# Reading the interface between a minibinder and a bacterial DNA-binding protein

The target, a DNA-binding protein from a Bacillota bacterium: MSLKINIHHIREDKSGQIKGQFSIRPQELDLPAPKDIWHPLIFDFVCTNAGDLYVLEGKLKSRTSHQCSRCLLPVEIPLEVDVHEQFSRHPDKEDEDIHHFIGDEIDIAEVLRENVILSLPIKPLCSPDCRGLCPHCGTDLNQASCDCKPQSVDPRLAVLEKLISK

The starting binder, 72 residues long: NKIEKVLKEFAKIAEFLKELEKNPKNKKIKKELKLAHYKFKFLLEGFDKKEYLFFLDQVDEAFEEYERRRKQ

This is the structural model for those sequences.
């Protein structure tokens, strides 16, 4: 389905508004891990004719599934994103914070994609105190301990250390 | 070939972190860093637990090193 807002009815109506809701399949947003985001991704919005700009405001809601970054247990995290974006028909006004569009339809797929990506957790944890698994033996350090010492890095992977230290 | 793809994405993460050291408020680089980080984690899905956790630890170290350099 198309993720487009038709602003035809408010084009000549300063301060006019279009209100609506999209029920989105994560695959429609070309997300990096679409299986991790639950259908439906609900976007409630108001689009306002602000004169020179159209202002899109709304809230994206869903849930996300991840693996704990330390122990690999499944974890679910709510997704709730406030969206505030600006659109203009004038390409000369396009900048970092103003998106260009043509005609009477505003395609919001890319801005929604970007808002979702920026909201995704970097390091999901099952618990803030998770100790994780031993990287050498796999022992669940939340329930036991081990005497393993950090191993030397695989020589094929030594480049990672060089990239970090520069 | 899987390792090459992982290393390529890691190199992007490291480079974006360096750019953020210079320009901490750059929204475009923050977005690109998030994309590279998620692509990196996606590429790890085919690895065993030890390799998976090793690569996650390396990304963690890169973020920690960036934070250490930012604090003076």
């Amino acid at each position: 389905m198309s993720l487009k807002i038709n602003i035809h009815h408010i084009r000549e109506d300063k301060s006019g508004q279009i209100k609506g809701q999209f029920s989105i399949r994560p695959q429609e947003l070309d997300l990096p891990a679409p299986k991790d985001i639950w259908h439906p991704l609900i976007f409630d919005f108001v689009c306002t004719n602000a004169g020179d700009l159209y202002v899109l405001e709304g809230k994206l809601k869903s849930r996300t599934s991840h693996q704990c970054s330390r122990c690999l247990l499944p974890v679910e995290i709510p997704l709730e994103v406030d969206v505030h974006e600006q659109f203009s028909r004038h390409p000369d006004k396009e900048d970092e914070d103003i998106h260009h569009f043509i005609g009477d339809e505003i395609d919001i797929a890319e801005v929604l994609r970007e808002n979702v990506i920026l909201s995704l957790p970097i390091k999901p944890l099952c618990s803030p105190d998770c100790r994780g698994l031993c990287p050498h033996c796999g022992t669940d350090l939340n329930q036991a301990s081990c005497d393993c010492k950090p191993q030397s890095v695989d020589p094929r992977l030594a480049v990672l250390e060089k990239l970090i230290s520069k | 070939n899987k390792i090459e793809k992982v290393l390529k994405e890691f190199a992007k993460i490291a480079e974006f972190l360096k750019e953020l050291e210079k320009n901490p408020k750059n929204k475009k680089i923050k977005k690109e860093l998030k994309l590279a980080h998620y692509k990196f984690k996606f590429l790890l899905e085919g690895f065993d637990k030890k390799e998976y956790l090793f690569f996650l630890d390396q990304v963690d170290e890169a973020f920690e090193e960036y934070e250490r350099r930012r604090k003076q």

Binder helix 2 lies along target E114, I117, L118, L120 and I122. Helices 1 and 3 meet a hydrophobic stretch comprising target L157, V159, L160, L163 and I164, and helix 3 also reaches target L72, K123 and L133.

All structures and outcomes here are computed, and none comes from an experiment. Each mutant is made from, and compared with, the best design so far, called the reference. Residues are the binder's unless identified as the target's.

## A62V and E65D

What happens when A62V and E65D enter the starting design?

The prediction is about level, so the starting design remains the reference. V62 rests against target I164 as alanine does, while the shorter D65 lets go of it. Small additions elsewhere, including A11 against target L163, may offset that.

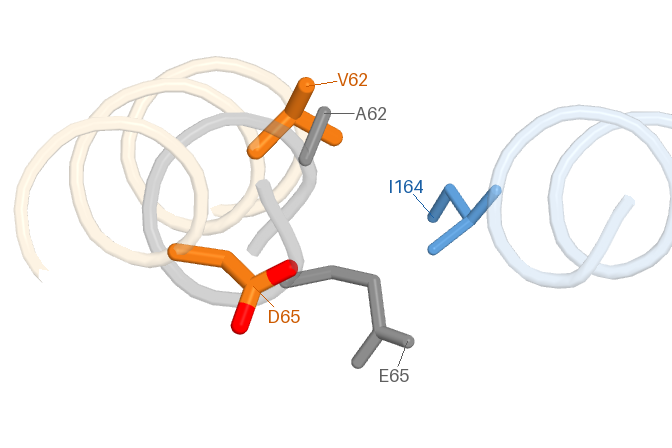
A62V and E65D beside target I164, with old side chains gray, new ones orange and target residues blue. The close-ups each come from a single predicted structure, whose polar contacts are dashed; some don't hold up in repeat predictions, and the text doesn't count them.

## A14I, H37N, Q58K and E61Y

How do A14I, H37N, Q58K and E61Y fare together?

This mutant comes out ahead in the prediction and becomes the reference. I14 extends alanine's contact with target L163 to I164, and Y61 settles against that same isoleucine, which glutamate only grazes. K58 keeps target L160 and adds a salt bridge to target E161, while N37 draws back from target I122. Fuller hydrophobic cover and a matched charge plausibly help, though no replacement can be credited alone.

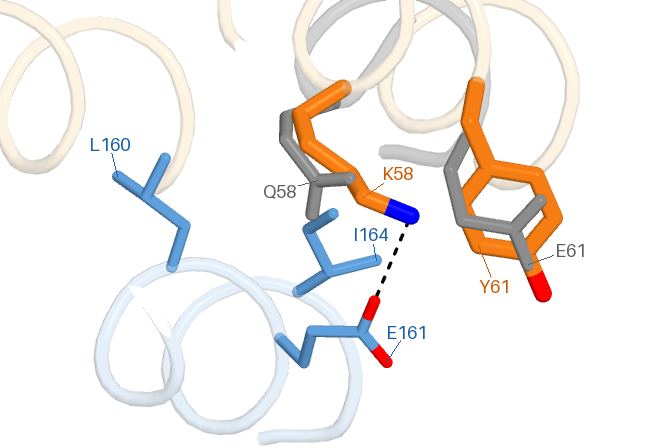
Q58K and E61Y with target L160, E161 and I164.

## F54I

What does F54I do in helix 3?

Little changes in the prediction, and the reference stands. Phenylalanine spans target V153, L157 and L160, whereas isoleucine retains only L157, which binder K58 now also meets. The ring's extra reach appears dispensable.

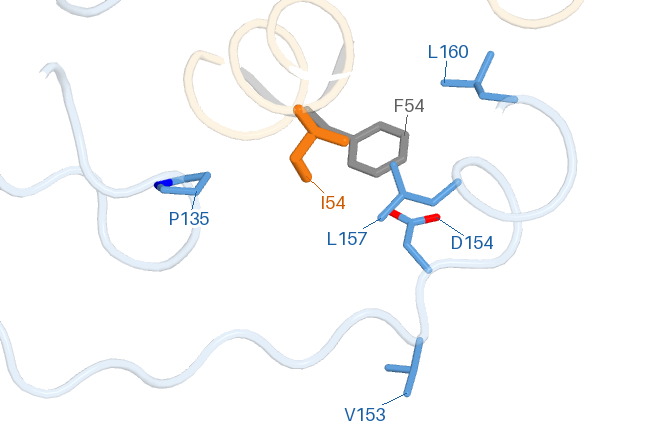
F54I with target V153, L157 and L160.

## L35K

How does the design respond to L35K?

The result is a large predicted loss, so leucine stays. L35 sits against target P32 and I117; lysine leaves both for a salt bridge with target E114, and binder K31 also loses target I117. The new charge pair apparently cannot repay the uncovering of this nonpolar patch.

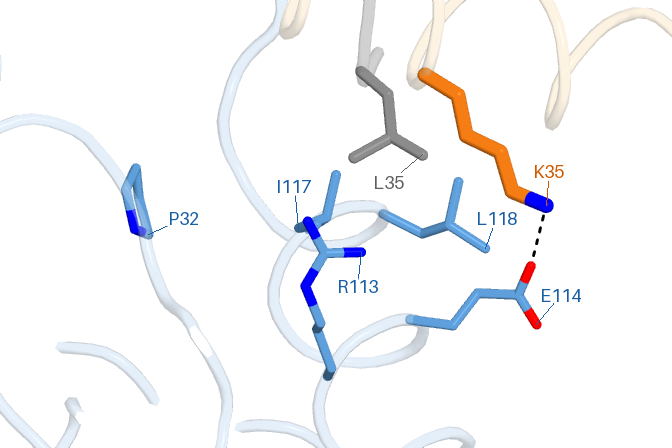
L35K among target P32, E114 and I117.

## I14Q, Y38A, K49R and E64I

What follows from combining I14Q, Y38A, K49R and E64I?

The set is expected to hurt and is dropped. Polar Q14 gives up target L163 and I164. A38 keeps target P32 but lacks tyrosine's contacts with target A33 and L120 and its hydrogen bond to the target P121 backbone. I64 cannot form glutamate's salt bridges with target R70 and K123, while position 49 stays peripheral. Any of these missing interactions could contribute.

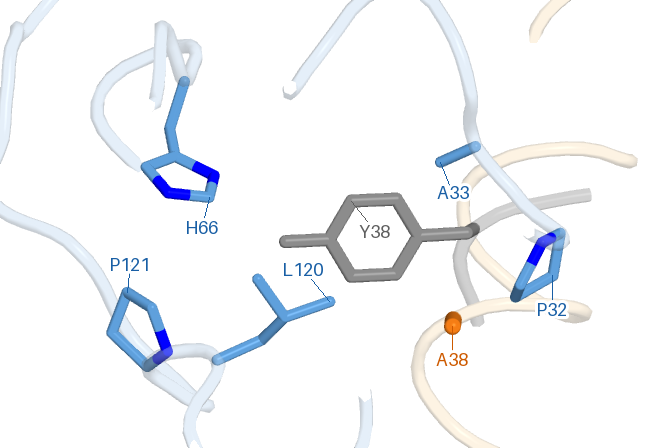
Y38A with target P32, A33, L120 and P121.

## F10L, N37D, Y66K and R69Y

Where do F10L, N37D, Y66K and R69Y leave the design?

It comes out far behind in the prediction, and the reference holds. In the reference, F10 nestles among target L160, L163 and I164, while the other three residues make only glancing contact. The mutant cannot be placed reliably on the target, so blaming the missing phenylalanine ring is only a guess.

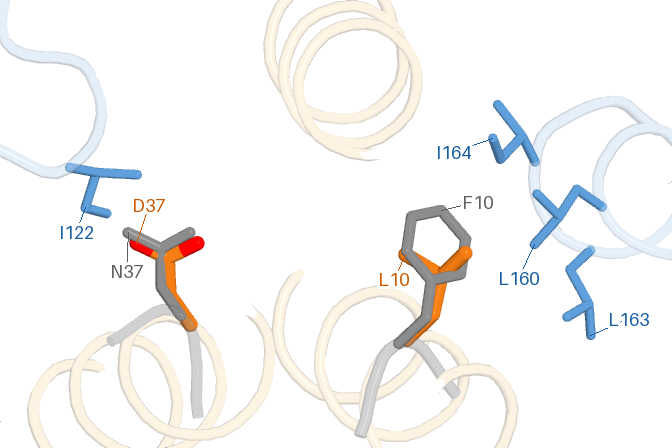
F10L and N37D with target I122, L160, L163 and I164.

## K18E

What is the effect of reversing a charge with K18E?

A predicted loss follows, and lysine is retained. K18 lies against target K166 and hydrogen-bonds to its backbone, whereas E18 finds no lasting partner. Glutamate's side chain cannot stand in as a hydrogen-bond donor, which may outweigh a new salt bridge between E45 and target K35.

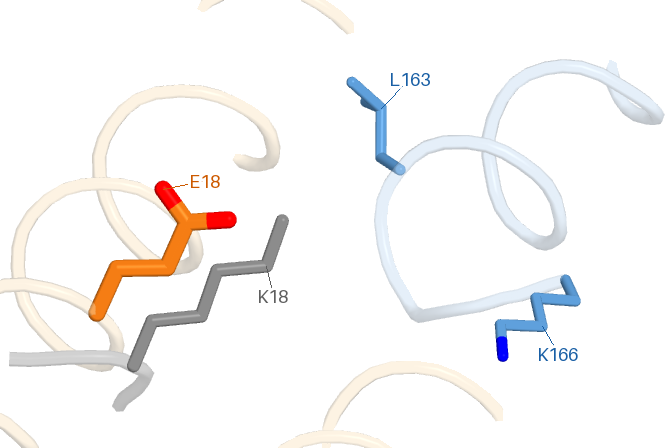
K18E near target L163 and K166.

## I14W, K50P, F55H and E65V

How does a mutant carrying I14W, K50P, F55H and E65V compare?

It falls behind in the prediction and is set aside. W14 holds target I164 but not L163, and H55 loses phenylalanine's contacts with target L157 and L160. Position 50 stays marginal, and V65 gains target I164. Since L7 and F10 also shed contacts, a poorer overall fit around the hydrophobic stretch is a likely cause.

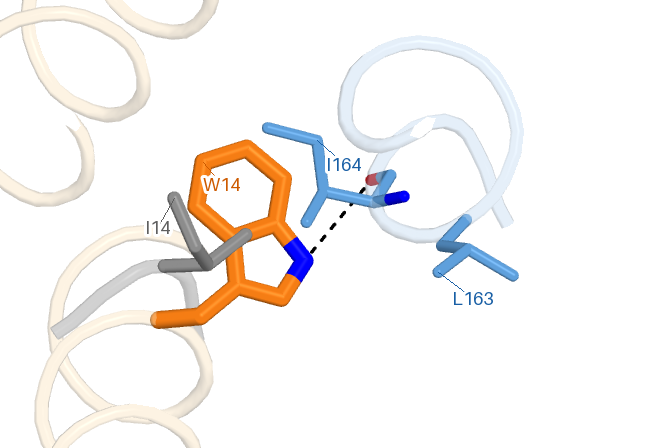
I14W beside target L163 and I164.

## K30I, L35V, L53V and K58N

Do K30I, L35V, L53V and K58N shift the prediction?

Together they are expected to hurt, so none is kept. I30 makes firmer contact with target L118, but the other replacements lose reach. V35 gives up target P32, V53 gives up target L72 and P135, and N58 lacks the salt bridge to target E161. The shorter side chains probably surrender more than I30 adds.

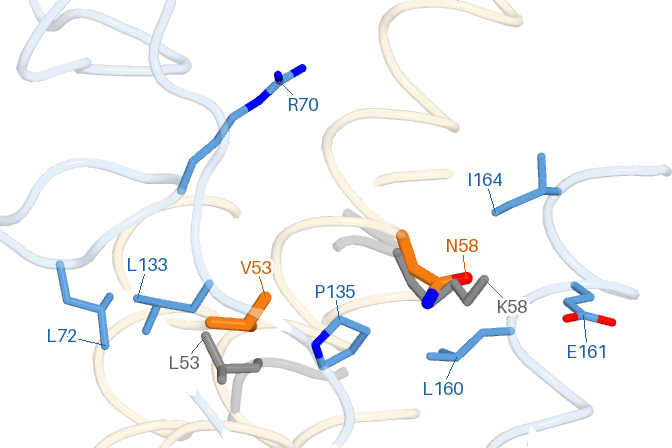
L53V and K58N with target L72, L133, P135, L160 and E161.

## L7T

What comes of L7T in helix 1?

The prediction is essentially a tie, leaving the reference in place. Threonine meets target V159 and L160 just as leucine does. Its methyl group may supply enough nonpolar surface here.

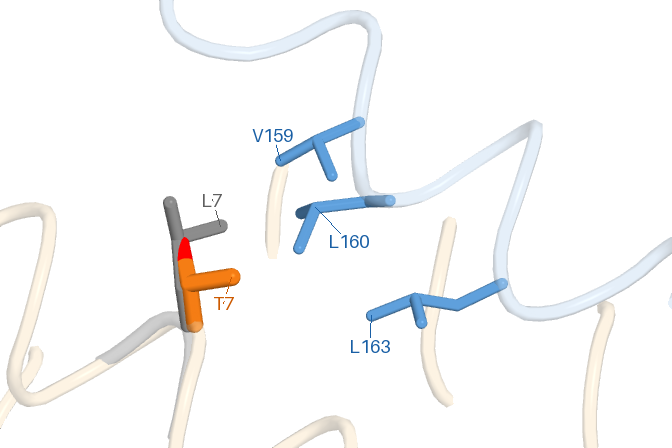
L7T with target V159, L160 and L163.

## K34D and F55W

How does the pair K34D and F55W perform?

It brings a predicted loss and is not carried forward. K34 lies along target I117 and I122 and hydrogen-bonds to the backbone of target L118 and L120. Aspartate, short and unable to donate those bonds, merely rests against target L118. W55 keeps target L160 but loses L157, and binder L7 loses its contacts too. Either replacement could be responsible.

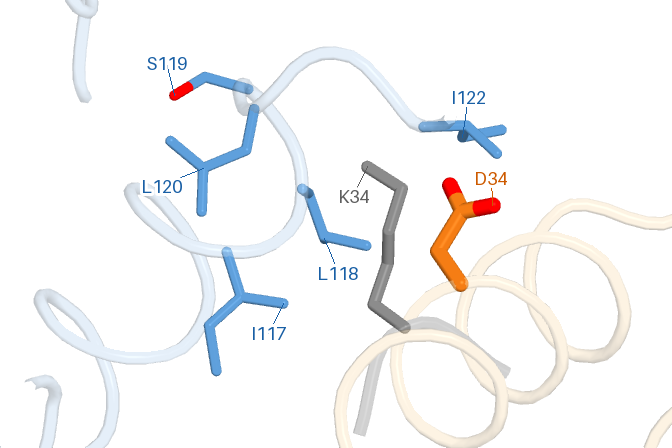
K34D with target I117, L118, L120 and I122.

## A11L, K49G, L53F and F63M

What results from A11L, K49G, L53F and F63M?

The predicted loss is large, and the reference is unchanged. L11 gains closer contact with target L163, position 49 remains marginal, F53 keeps target L72 and L133 without P135, and M63 still meets target I122. These modest shifts do not explain so steep a drop, although glycine can destabilize a helix.

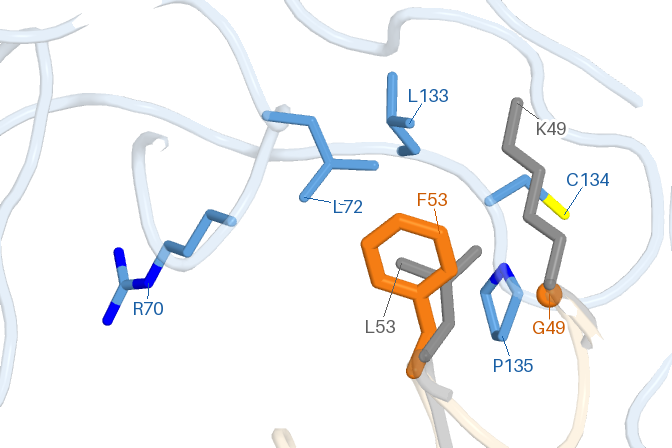
L53F and K49G with target L72, L133 and P135.

## L7F and R69Y

What happens when L7F accompanies R69Y?

The pair is expected to hurt greatly and is discarded. In the reference, L7 sits against target V159 and L160, while R69 skims target I164 and S165. The mutant has no dependable modelled arrangement on the target. A ring at position 7 might crowd the interface, but the two effects cannot be separated.

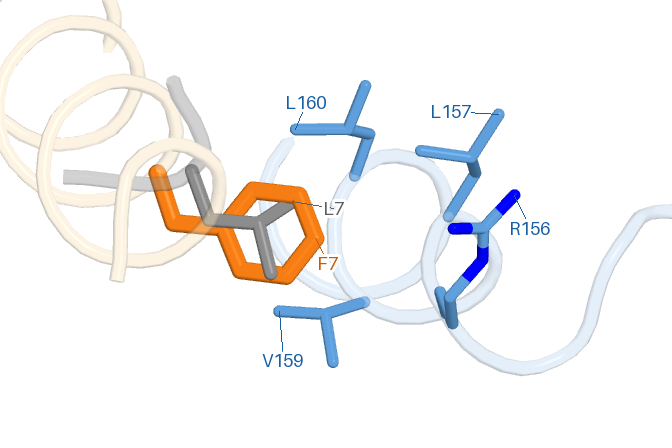
L7F with target R156, L157, V159 and L160.

## F63W

How does enlarging a ring with F63W play out?

The mutant comes out behind in the prediction, so phenylalanine stays. Tryptophan keeps target I122 and adds target K123. Elsewhere, L33 gains target I122, and K58 takes over from A62 against target I164. The contacts offer no clear explanation, a reminder that touching more of the target need not improve a design.

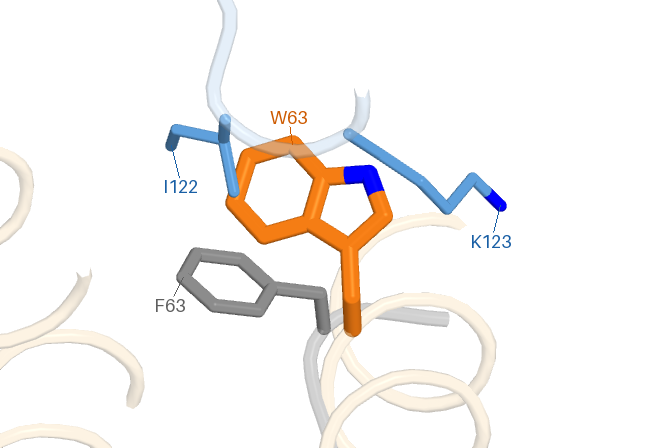
F63W beside target I122 and K123.

## K34R and Y52Q

Where does the prediction place K34R with Y52Q?

The pair yields a predicted gain and defines the new reference. R34 preserves lysine's contacts, including the hydrogen bonds to the backbone of target L118 and L120, and also leans against L118. Q52 loses tyrosine's hydrogen bond to target Q67 and most of its contact with target L72. Y38 switches its hydrogen bond from target P121 to H66. Arginine's broad donor group may suit the backbone carbonyls, but its share of the gain is not isolated.

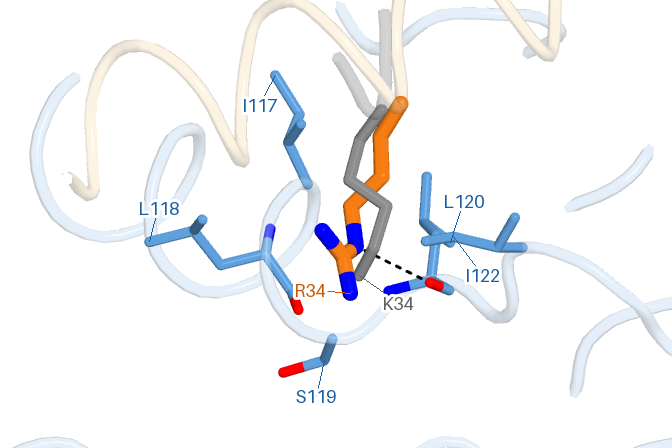
K34R with target I117, L118, L120 and I122.

## K31I

What does K31I do in helix 2?

It is expected to help, and this mutant becomes the reference. Lysine forms a salt bridge with target E114 and touches target I117; isoleucine fits against target E114, I117 and L118. Meanwhile K27, a helical turn away, picks up the salt bridge and meets target L118. The binder seems to gain nonpolar cover while keeping the charge pairing.

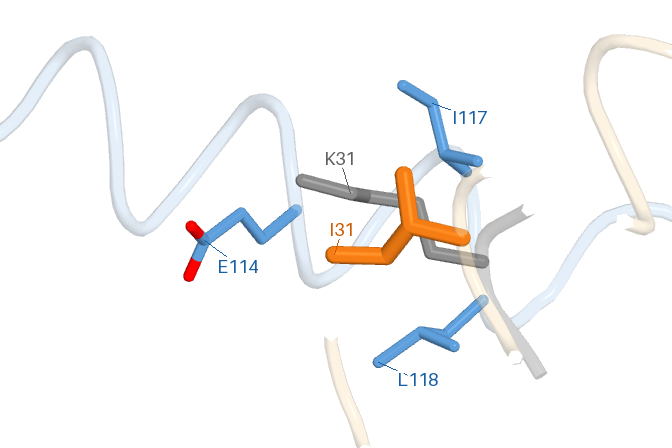
K31I with target E114, I117 and L118.

## I3F, A11S, K58H and R69Y

How do I3F, A11S, K58H and R69Y compare with the reference?

They are roughly even with it in the prediction and are not adopted. F3 makes fuller contact with target R156 and L157, and position 11 still only brushes target L163. H58 trades the salt bridge with target E161 for a hydrogen bond and adds target I164. Y69 loses arginine's faint contacts, and D60 loses its salt bridge to target R70. The effects may cancel, and R69Y is evidently tolerated in this setting.

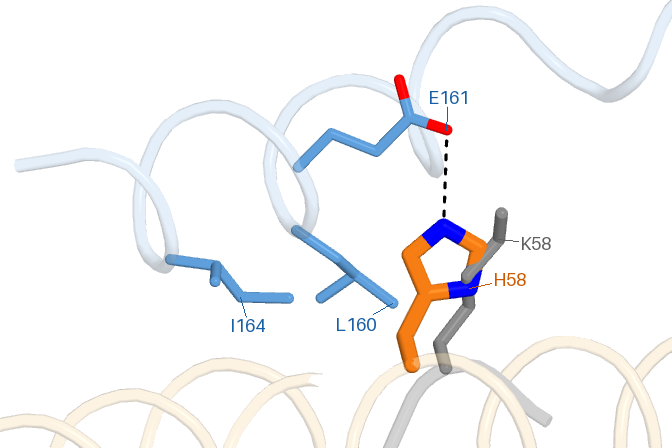
K58H with target L160, E161 and I164.

## The resulting design

The best design carries A14I, K31I, K34R, H37N, Y52Q, Q58K and E61Y. It comes out far ahead of the start in the prediction, and its interface is modelled with confidence.

Its sequence: NKIEKVLKEFAKIIEFLKELEKNPKNKKIKIELRLANYKFKFLLEGFDKKEQLFFLDKVDYAFEEYERRRKQ

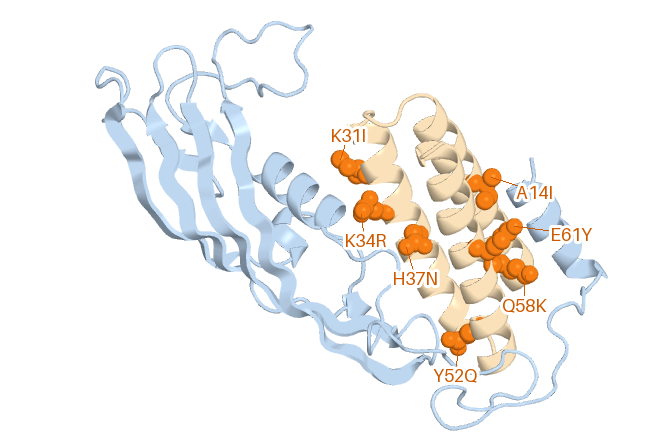
The whole complex, with the target pale blue, the binder pale orange and side chains that differ from the start as orange spheres.

## What this target wants from a binder

The predictions favor hydrophobic cover over target L157 to I164, supplied by F10, I14, F55 and Y61, with K58 pairing with target E161 alongside. Position 7 accepts threonine, and position 54 accepts isoleucine.

On helix 2, they favor isoleucine at 31 and leucine at 35 around target I117, leaving target E114 to K27. Position 34 appears to suit a long, positive hydrogen-bond donor that reaches the target backbone. The favored design also keeps Y38 against target P32, L53 among target L72, L133 and P135, and acidic D60 and E64 near target R70 and K123. Much of this rests on grouped replacements or modelled contacts alone.

Single replacements give the clearest predicted warnings: avoid lysine at 35, glutamate at 18 and tryptophan at 63. More broadly, the predictions favor covering nonpolar patches with side chains that fit them and placing salt bridges at their edges.